Side-chain edits in a minibinder against a Flavobacteriales lipocalin family protein

The target is a lipocalin family protein from Flavobacteriales.

Target sequence: MKNFLFVLVLFFSLFSCNQDENNILDNGTYSEVTPVAGRTQINFKSNNSLVIIKSENPDEFNYKINGNSINLSNNSGFTKDFEFVKINENEFKIENLYPSIPESPKTYINFKK

Starting binder sequence: SKEDEEVLQGLKDLKEVLERILKIIKSEENKKEVHEYMFLTKFLTRDLKSLRRRSEAGDEEAKRELEEKKKLAKRFKEVVTKRMEKKVKEEQ

Predicted starting complex, target first:
């Protein structure tokens, strides 16, 4: 009984250790296709960082994908979860990254490589 | 234009208000929300400045986007200010 419980605790510890799903996306640049083709690019630089390119001033974030959610965070205190769905190897849909009126209905952006 | 500068000044004012609120807010959930609004305010300001430069250079799509973004910026400032005043009041 004690040895079985000890093994279960070790087993759960291994599974709870830093499991994100960032590897479901290849690194590289994806471009907005809807609602405005070519407006925004997201460059996945590494397994944990990306750059959003929309204007002259790109913004860099750390990211973590878990299920249908992606967290974007930076060193200035910003952290926010966005709804995220991988569509296929080259395409995903993500909750609108742009400022919106608080409590407005969510809108979504499709990106394609 | 004078309206463009007024919108940008309004966002600068909002940023300063949010910085002061961040010093007052105690709840971690509320601090997270303030940080989100601070970043969105910064992003919106940059976007407006870029659209204005492109619009002044004759980009017709930028002219249309600029007008839409100015309307968004005014509403964003109004709504965020009201929400943050309410949260500060509730924490006191």
């Amino acid at each position: 009984m004690k040895n079985f419980l000890f093994v279960l605790v070790l087993f759960f510890s291994l599974f709870s250790c830093n499991q994100d799903e960032n590897n479901i996306l290849d690194n590289g640049t994806y471009s907005e296709v809807t609602p405005v083709a070519g407006r925004t690019q997201i460059n996945f630089k590494s397994n944990n960082s990306l750059v959003i390119i929309k204007s002259e001033n790109p913004d860099e974030f750390n990211y973590k994908i878990n299920g249908n959610s992606i967290n974007l965070s930076n060193n200035s205190g910003f952290t926010k979860d966005f709804e995220f769905v991988k569509i296929n190897e080259n395409e995903f849909k993500i909750e609108n990254l742009y400022p919106s009126i608080p409590e407005s209905p969510k809108t979504y952006i499709n990106f394609k490589k | 234009s004078k309206e463009d500068e007024e919108v940008l000044q309004g966002l600068k004012d909002l940023k300063e208000v949010l910085e002061r609120i961040l010093k007052i807010i105690k709840s971690e959930e509320n601090k997270k929300e303030v940080h989100e609004y601070m970043f969105l305010t910064k992003f919106l300001t940059r976007d407006l400045k870029s659209l204005r430069r492109r619009s002044e250079a004759g980009d017709e799509e930028a002219k249309r986007e600029l007008e839409e973004k100015k309307k968004l910026a005014k509403r964003f400032k109004e709504v965020v200010t009201k929400r943050m005043e309410k949260k500060v009041k509730e924490e006191q």

All structures and binding effects described here come from computation and do not represent laboratory measurements.

Round 1 applies K32->S/F39->D/L44->M/R53->E to the starting binder, and predicted binding is far weaker. No reliable complex emerges. In the parent (the best design so far), F39 rests against target F61 and F78, and R53 forms a salt bridge with target E56. A carboxylate plausibly suits neither the aromatic patch nor the acidic partner, although the four edits cannot be separated.

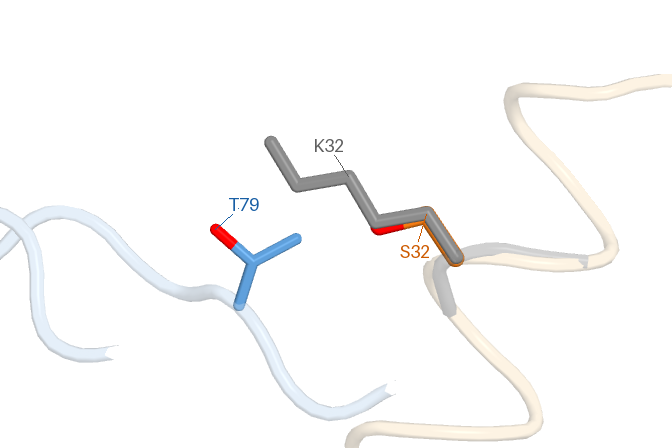
K32->S near target T79, overlaid on the parent's pose, with the old side chain gray, the new one orange and target residues blue. The close-ups each come from a single predicted structure, whose polar contacts are dashed; only those that persist from model to model count as bonds in the text.

In round 2, R75->I/R83->E is predicted to be severely damaging. The binder's placement becomes uncertain. In helix 3 of the parent, R75 touches target I101, while R83 lies against target P102 and pairs with target E103. Reversing the charge at 83 could turn that attraction into repulsion.

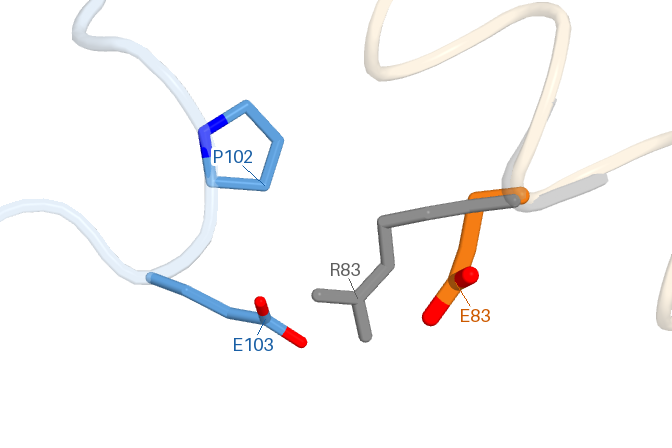
R83->E near target P102 and E103, overlaid on the parent's pose.

Round 3 makes R75->L alone, which is predicted to be tolerated. Leucine takes over the contact with target I101, suggesting that this nonpolar loop residue uses the hydrocarbon part of the arginine and has little need of its charge. The parent is retained.

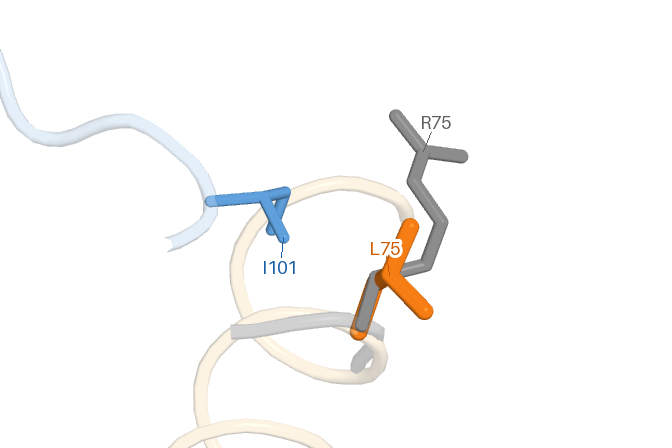
R75->L beside target I101.

With L72->E in round 4, predicted binding is essentially unchanged. The glutamate stays against target S100 and adds a hydrogen bond to it, while binder L40 shifts from target P99 to Y98. The site appears to accept a polar side chain without rewarding it, and the edit is not kept.

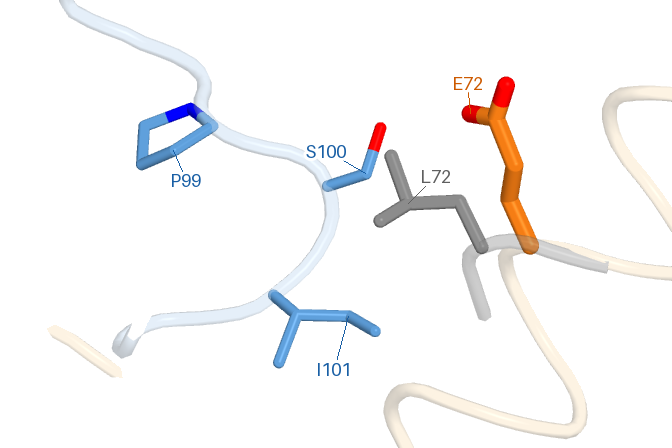
L72->E with target P99, S100 and I101.

Round 5 introduces E36->A/L40->E, and the variant matches the parent in silico. Alanine gives up the salt bridge from position 36 to target K80, but E40 forms a replacement and still touches target P99. The acidic partner for this lysine can apparently come from either of two neighboring turns of helix 2. Neither edit is carried forward.

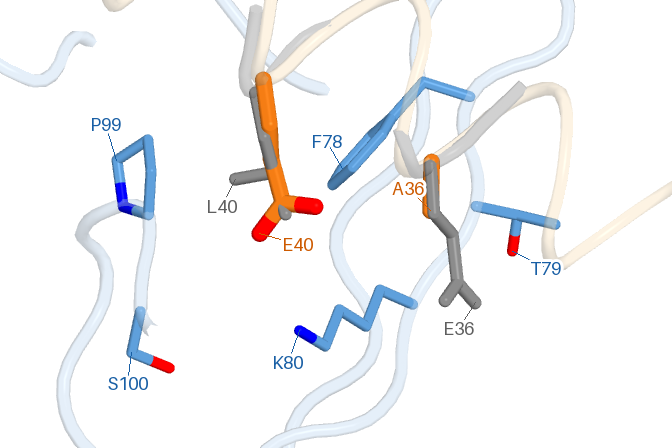
E36->A/L40->E with target F78, K80 and P99.

The round 6 variant, Y37->I/F39->L/D47->Y/R83->W, underperforms by a wide margin in silico. It cannot be positioned with confidence. The edits remove the side chains that paired with target K54 and E103, along with the rings that met target P102, F61 and F78. Any of these losses could contribute.

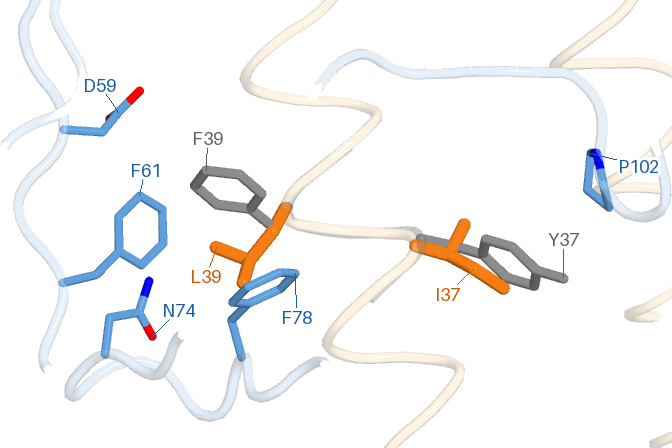
Y37->I/F39->L near target F61, F78 and P102, overlaid on the parent's pose.

For E36->K/F39->Q in round 7, predicted binding is much weaker. The bound arrangement is unresolved. Lysine would put a positive charge where glutamate paired with target K80, and glutamine would offer a polar amide to target F61 and F78. Both are plausible mismatches.

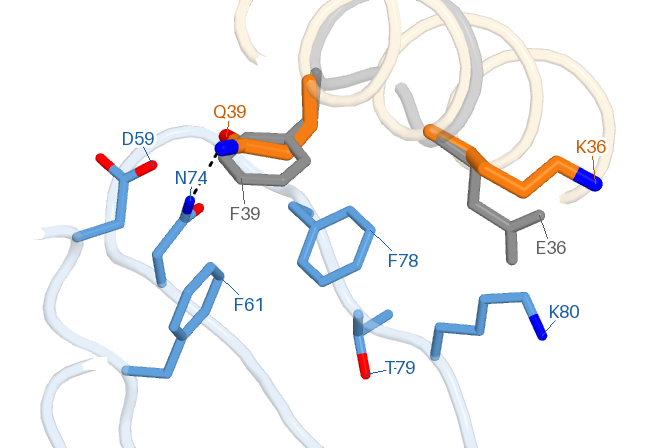
E36->K/F39->Q with target F61, F78 and K80.

Round 8 combines K32->N/F39->R/R46->Y/F76->S and is predicted to be highly damaging. No dependable binding geometry results. The parent's R46 bridges to target D59 and hydrogen bonds to the backbone of target N57, a double role that tyrosine is unlikely to fill. The ring at binder position 39 is also lost again, so the cause remains open.

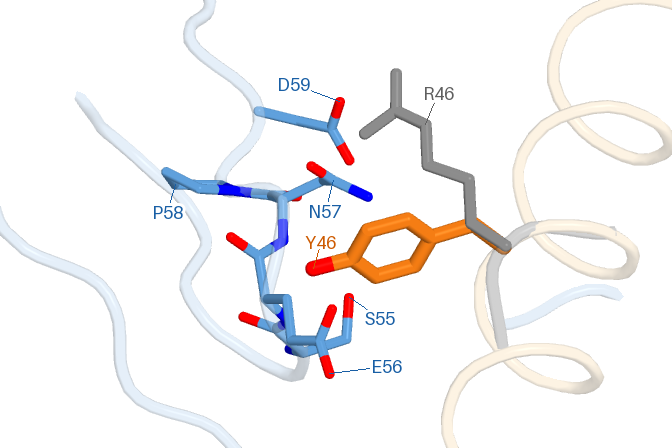
R46->Y near target N57, P58 and D59, overlaid on the parent's pose.

In round 9, L72->N/R83->Y underperforms the parent in silico. Asparagine still touches target S100, but tyrosine holds neither of the arginine's contacts with target P102 and E103, and binder V79 loses target I101. Since position 72 accepted a polar residue earlier, the missing salt bridge is the likelier cause.

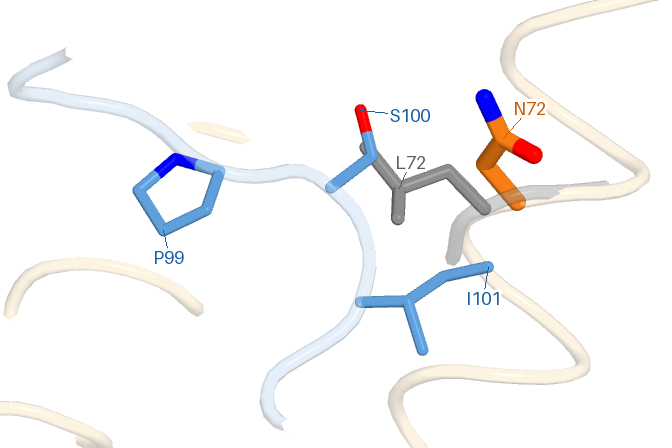
L72->N with target P99, S100 and I101.

Predicted binding is far weaker after E36->V/Y37->R/F39->L/F76->M in round 10. The model settles on no credible complex. Valine cannot pair with target K80, and three binder rings disappear from the interface. Every variant lacking F39 has fared this poorly, which suggests that its aromatic contacts matter, though each also carries other edits.

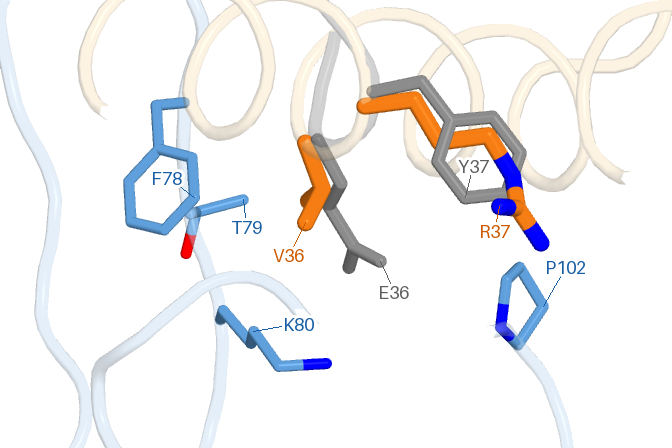
E36->V/Y37->R near target K80 and P102, overlaid on the parent's pose.

Round 11 makes the single edit K32->Y, which is predicted to be severely damaging. The variant has no trustworthy pose. The parent's lysine merely lies against target T79, and that contact does not explain so large an effect. A bulky ring may fit poorly beside this target strand.

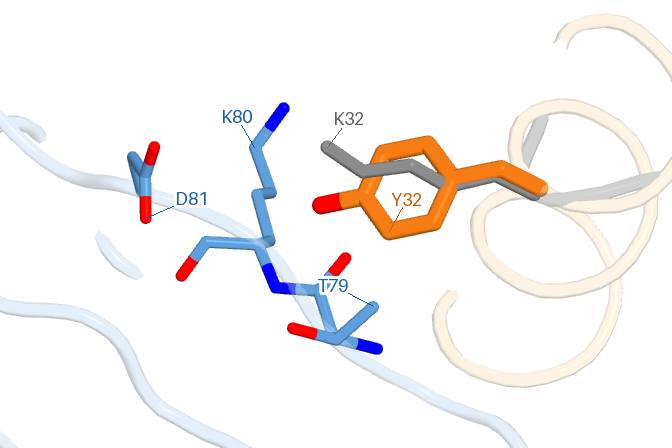
K32->Y near target T79, K80 and D81, overlaid on the parent's pose.

In round 12, D47->E outperforms the parent in silico. The salt bridge with target K54 persists, while binder F43 gains contact with that lysine and binder F39 with target Y98. The extra methylene may let the charges meet while helix 2 sits more comfortably. This variant becomes the parent.

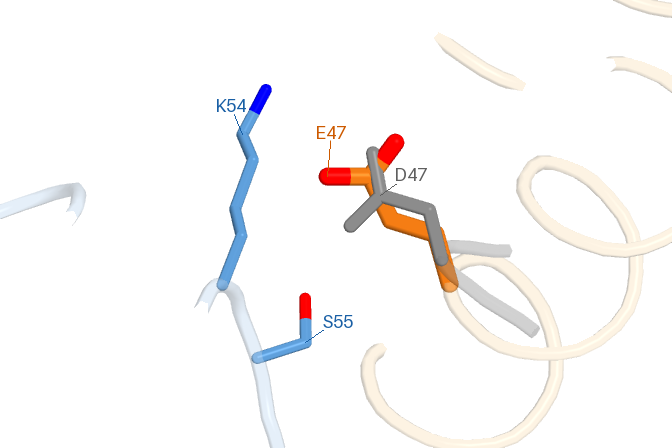
D47->E with target K54 and S55.

Round 13 adds F43->D/S50->V, and predicted binding is stronger. Like the phenylalanine, D43 touches target Y98, but it also gives target K54 a second salt bridge, despite lying near the like charge of target D59. V50, much like the serine, only grazes the target around S55 and E56. The new charge pair is the more evident explanation, but neither edit is examined alone. Both are carried forward.

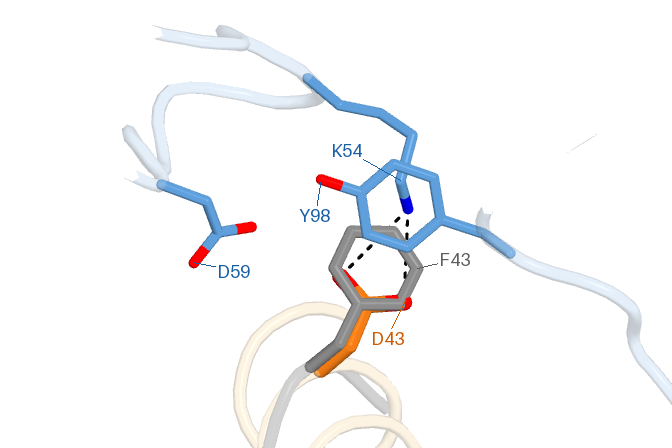
F43->D with target K54, D59 and Y98.

The round 14 edit, K32->Q, is predicted to be tolerated. Glutamine preserves the contact with target T79, so a positive charge seems unnecessary here. Set against the tyrosine result, this points to a preference for a slender, flexible side chain. The parent keeps its lysine.

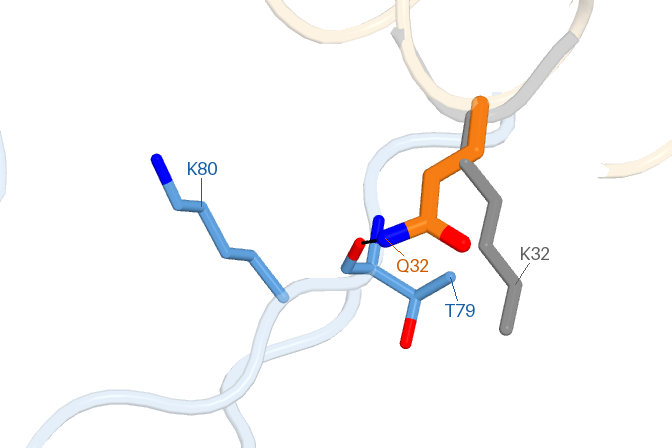
K32->Q with target T79 and K80.

With E36->Y in round 15, predicted binding is weaker. Tyrosine lies against target F78 and K80, as the glutamate does, but cannot form a salt bridge. Unlike in round 5, no new acid is supplied to the lysine, which probably accounts for the decline. The edit is dropped.

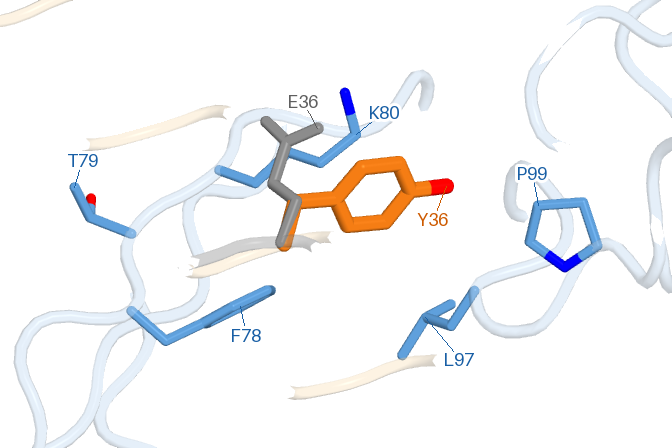
E36->Y with target F78, K80 and L97.

In round 16, E47->R/R54->Y/R75->F/F76->H underperforms heavily in silico. How the chains would meet is uncertain. Arginine at 47 would confront target K54 with a like charge in place of an acidic partner. That is a plausible cause, although the edits at binder positions 75 and 76 also alter the surface facing target I101 and P102.

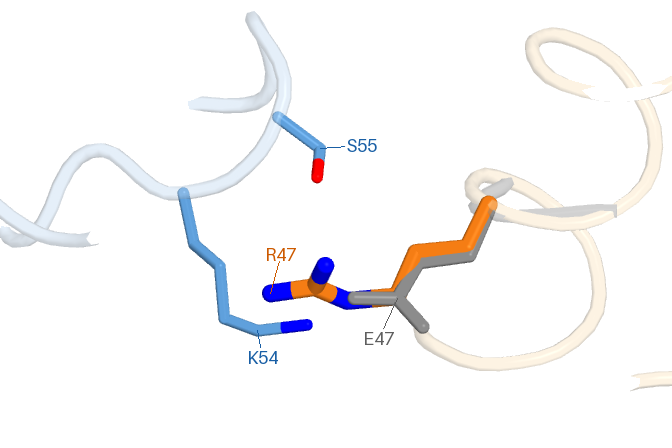
E47->R near target K54 and S55, overlaid on the parent's pose.

Round 17 brings K15->Y/E36->Y/Y37->D/R83->K, and predicted binding stays about level. This time Y36 also reaches target F82 and hydrogen bonds to the backbone of target L97, which may offset its missing salt bridge. D37 and K83 only brush target P102, the bridge to target E103 is gone, and binder position 15 remains away from the target. The earlier penalty for Y36 thus appears to depend on its surroundings. The parent stands.

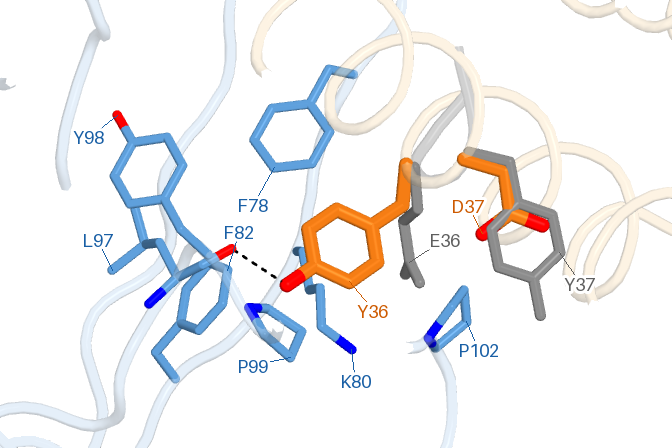
E36->Y/Y37->D with target K80, F82, L97 and P102.

The round 18 set, Q9->N/V17->E/L44->K/K70->L, is predicted to be advantageous. Whereas the leucine had no stable contact, K44 reaches target S100 and hydrogen bonds to the backbone of target P99 and S100. Binder V80 also gains contact with target P102. The other three edited positions make no lasting target contact before or after, so any contribution from them is presumably indirect. All four edits enter the parent.

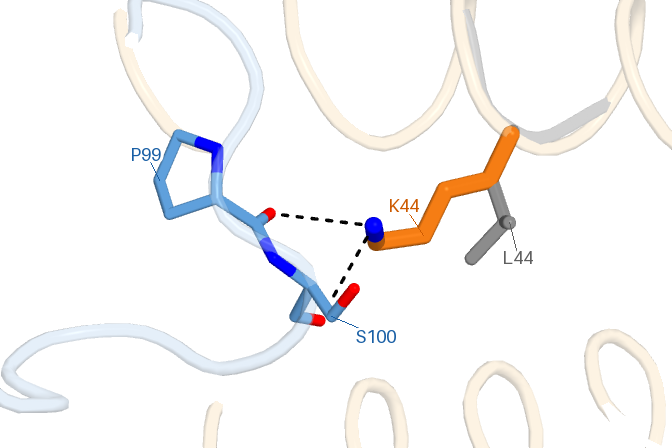
L44->K with target P99 and S100.

In round 19, K44->T is predicted to be tolerated. Threonine loses the lysine's hydrogen bonds and its contact with the target loop, yet this costs little. Those bonds are therefore unlikely to explain the preceding gain by themselves, and the contacts leave its source unclear. The parent retains K44.

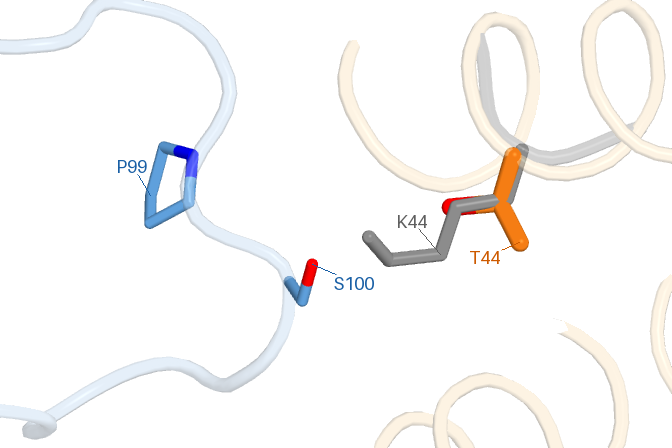
K44->T with target P99 and S100.

The best design overall is the round 18 variant, which carries Q9->N/V17->E/F43->D/L44->K/D47->E/S50->V/K70->L. Its interface is modelled with confidence, and its predicted binding is far stronger than that of the starting binder.

Final binder sequence: SKEDEEVLNGLKDLKEELERILKIIKSEENKKEVHEYMFLTKDKTRELKVLRRRSEAGDEEAKRELEEKLKLAKRFKEVVTKRMEKKVKEEQ

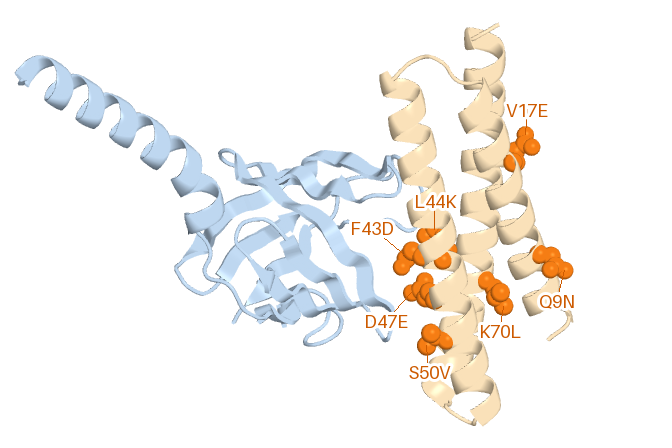
The final complex, with the target pale blue, the binder pale orange and side chains that differ from the start as orange spheres.

Against this target, the predictions favor a helix 2 that combines an aromatic anchor with complementary charges. Binder F39 covers target F61, F78 and Y98 and appears worth preserving, although it is never edited alone. Target K54 is best served by glutamate at binder position 47, with aspartate at 43 as a likely further help. Target K80 favors an acid at 36, for which one at 40 can stand in. Binder R46 pairs with target D59, and binder R53 and R54 with target E56, but their individual value is untested.

Along the target loop from P99 to E103, the predictions favor nonpolar contact from helix 3, supplied by F76, V79, V80 and either arginine or leucine at 75. Arginine at 83 provides a partner for target E103, though a variant with lysine there holds level. Binder positions 44 and 72 show some latitude, and their hydrogen bonds to the loop bring no clear predicted benefit, while position 32 accepts lysine or glutamine. The changes to avoid are tyrosine at 32, an uncompensated loss of the acid at 36 and, on the evidence of combined edits, replacement of F39, aromatic residues at 83 and charge reversals opposite target K54, E56, K80 or E103.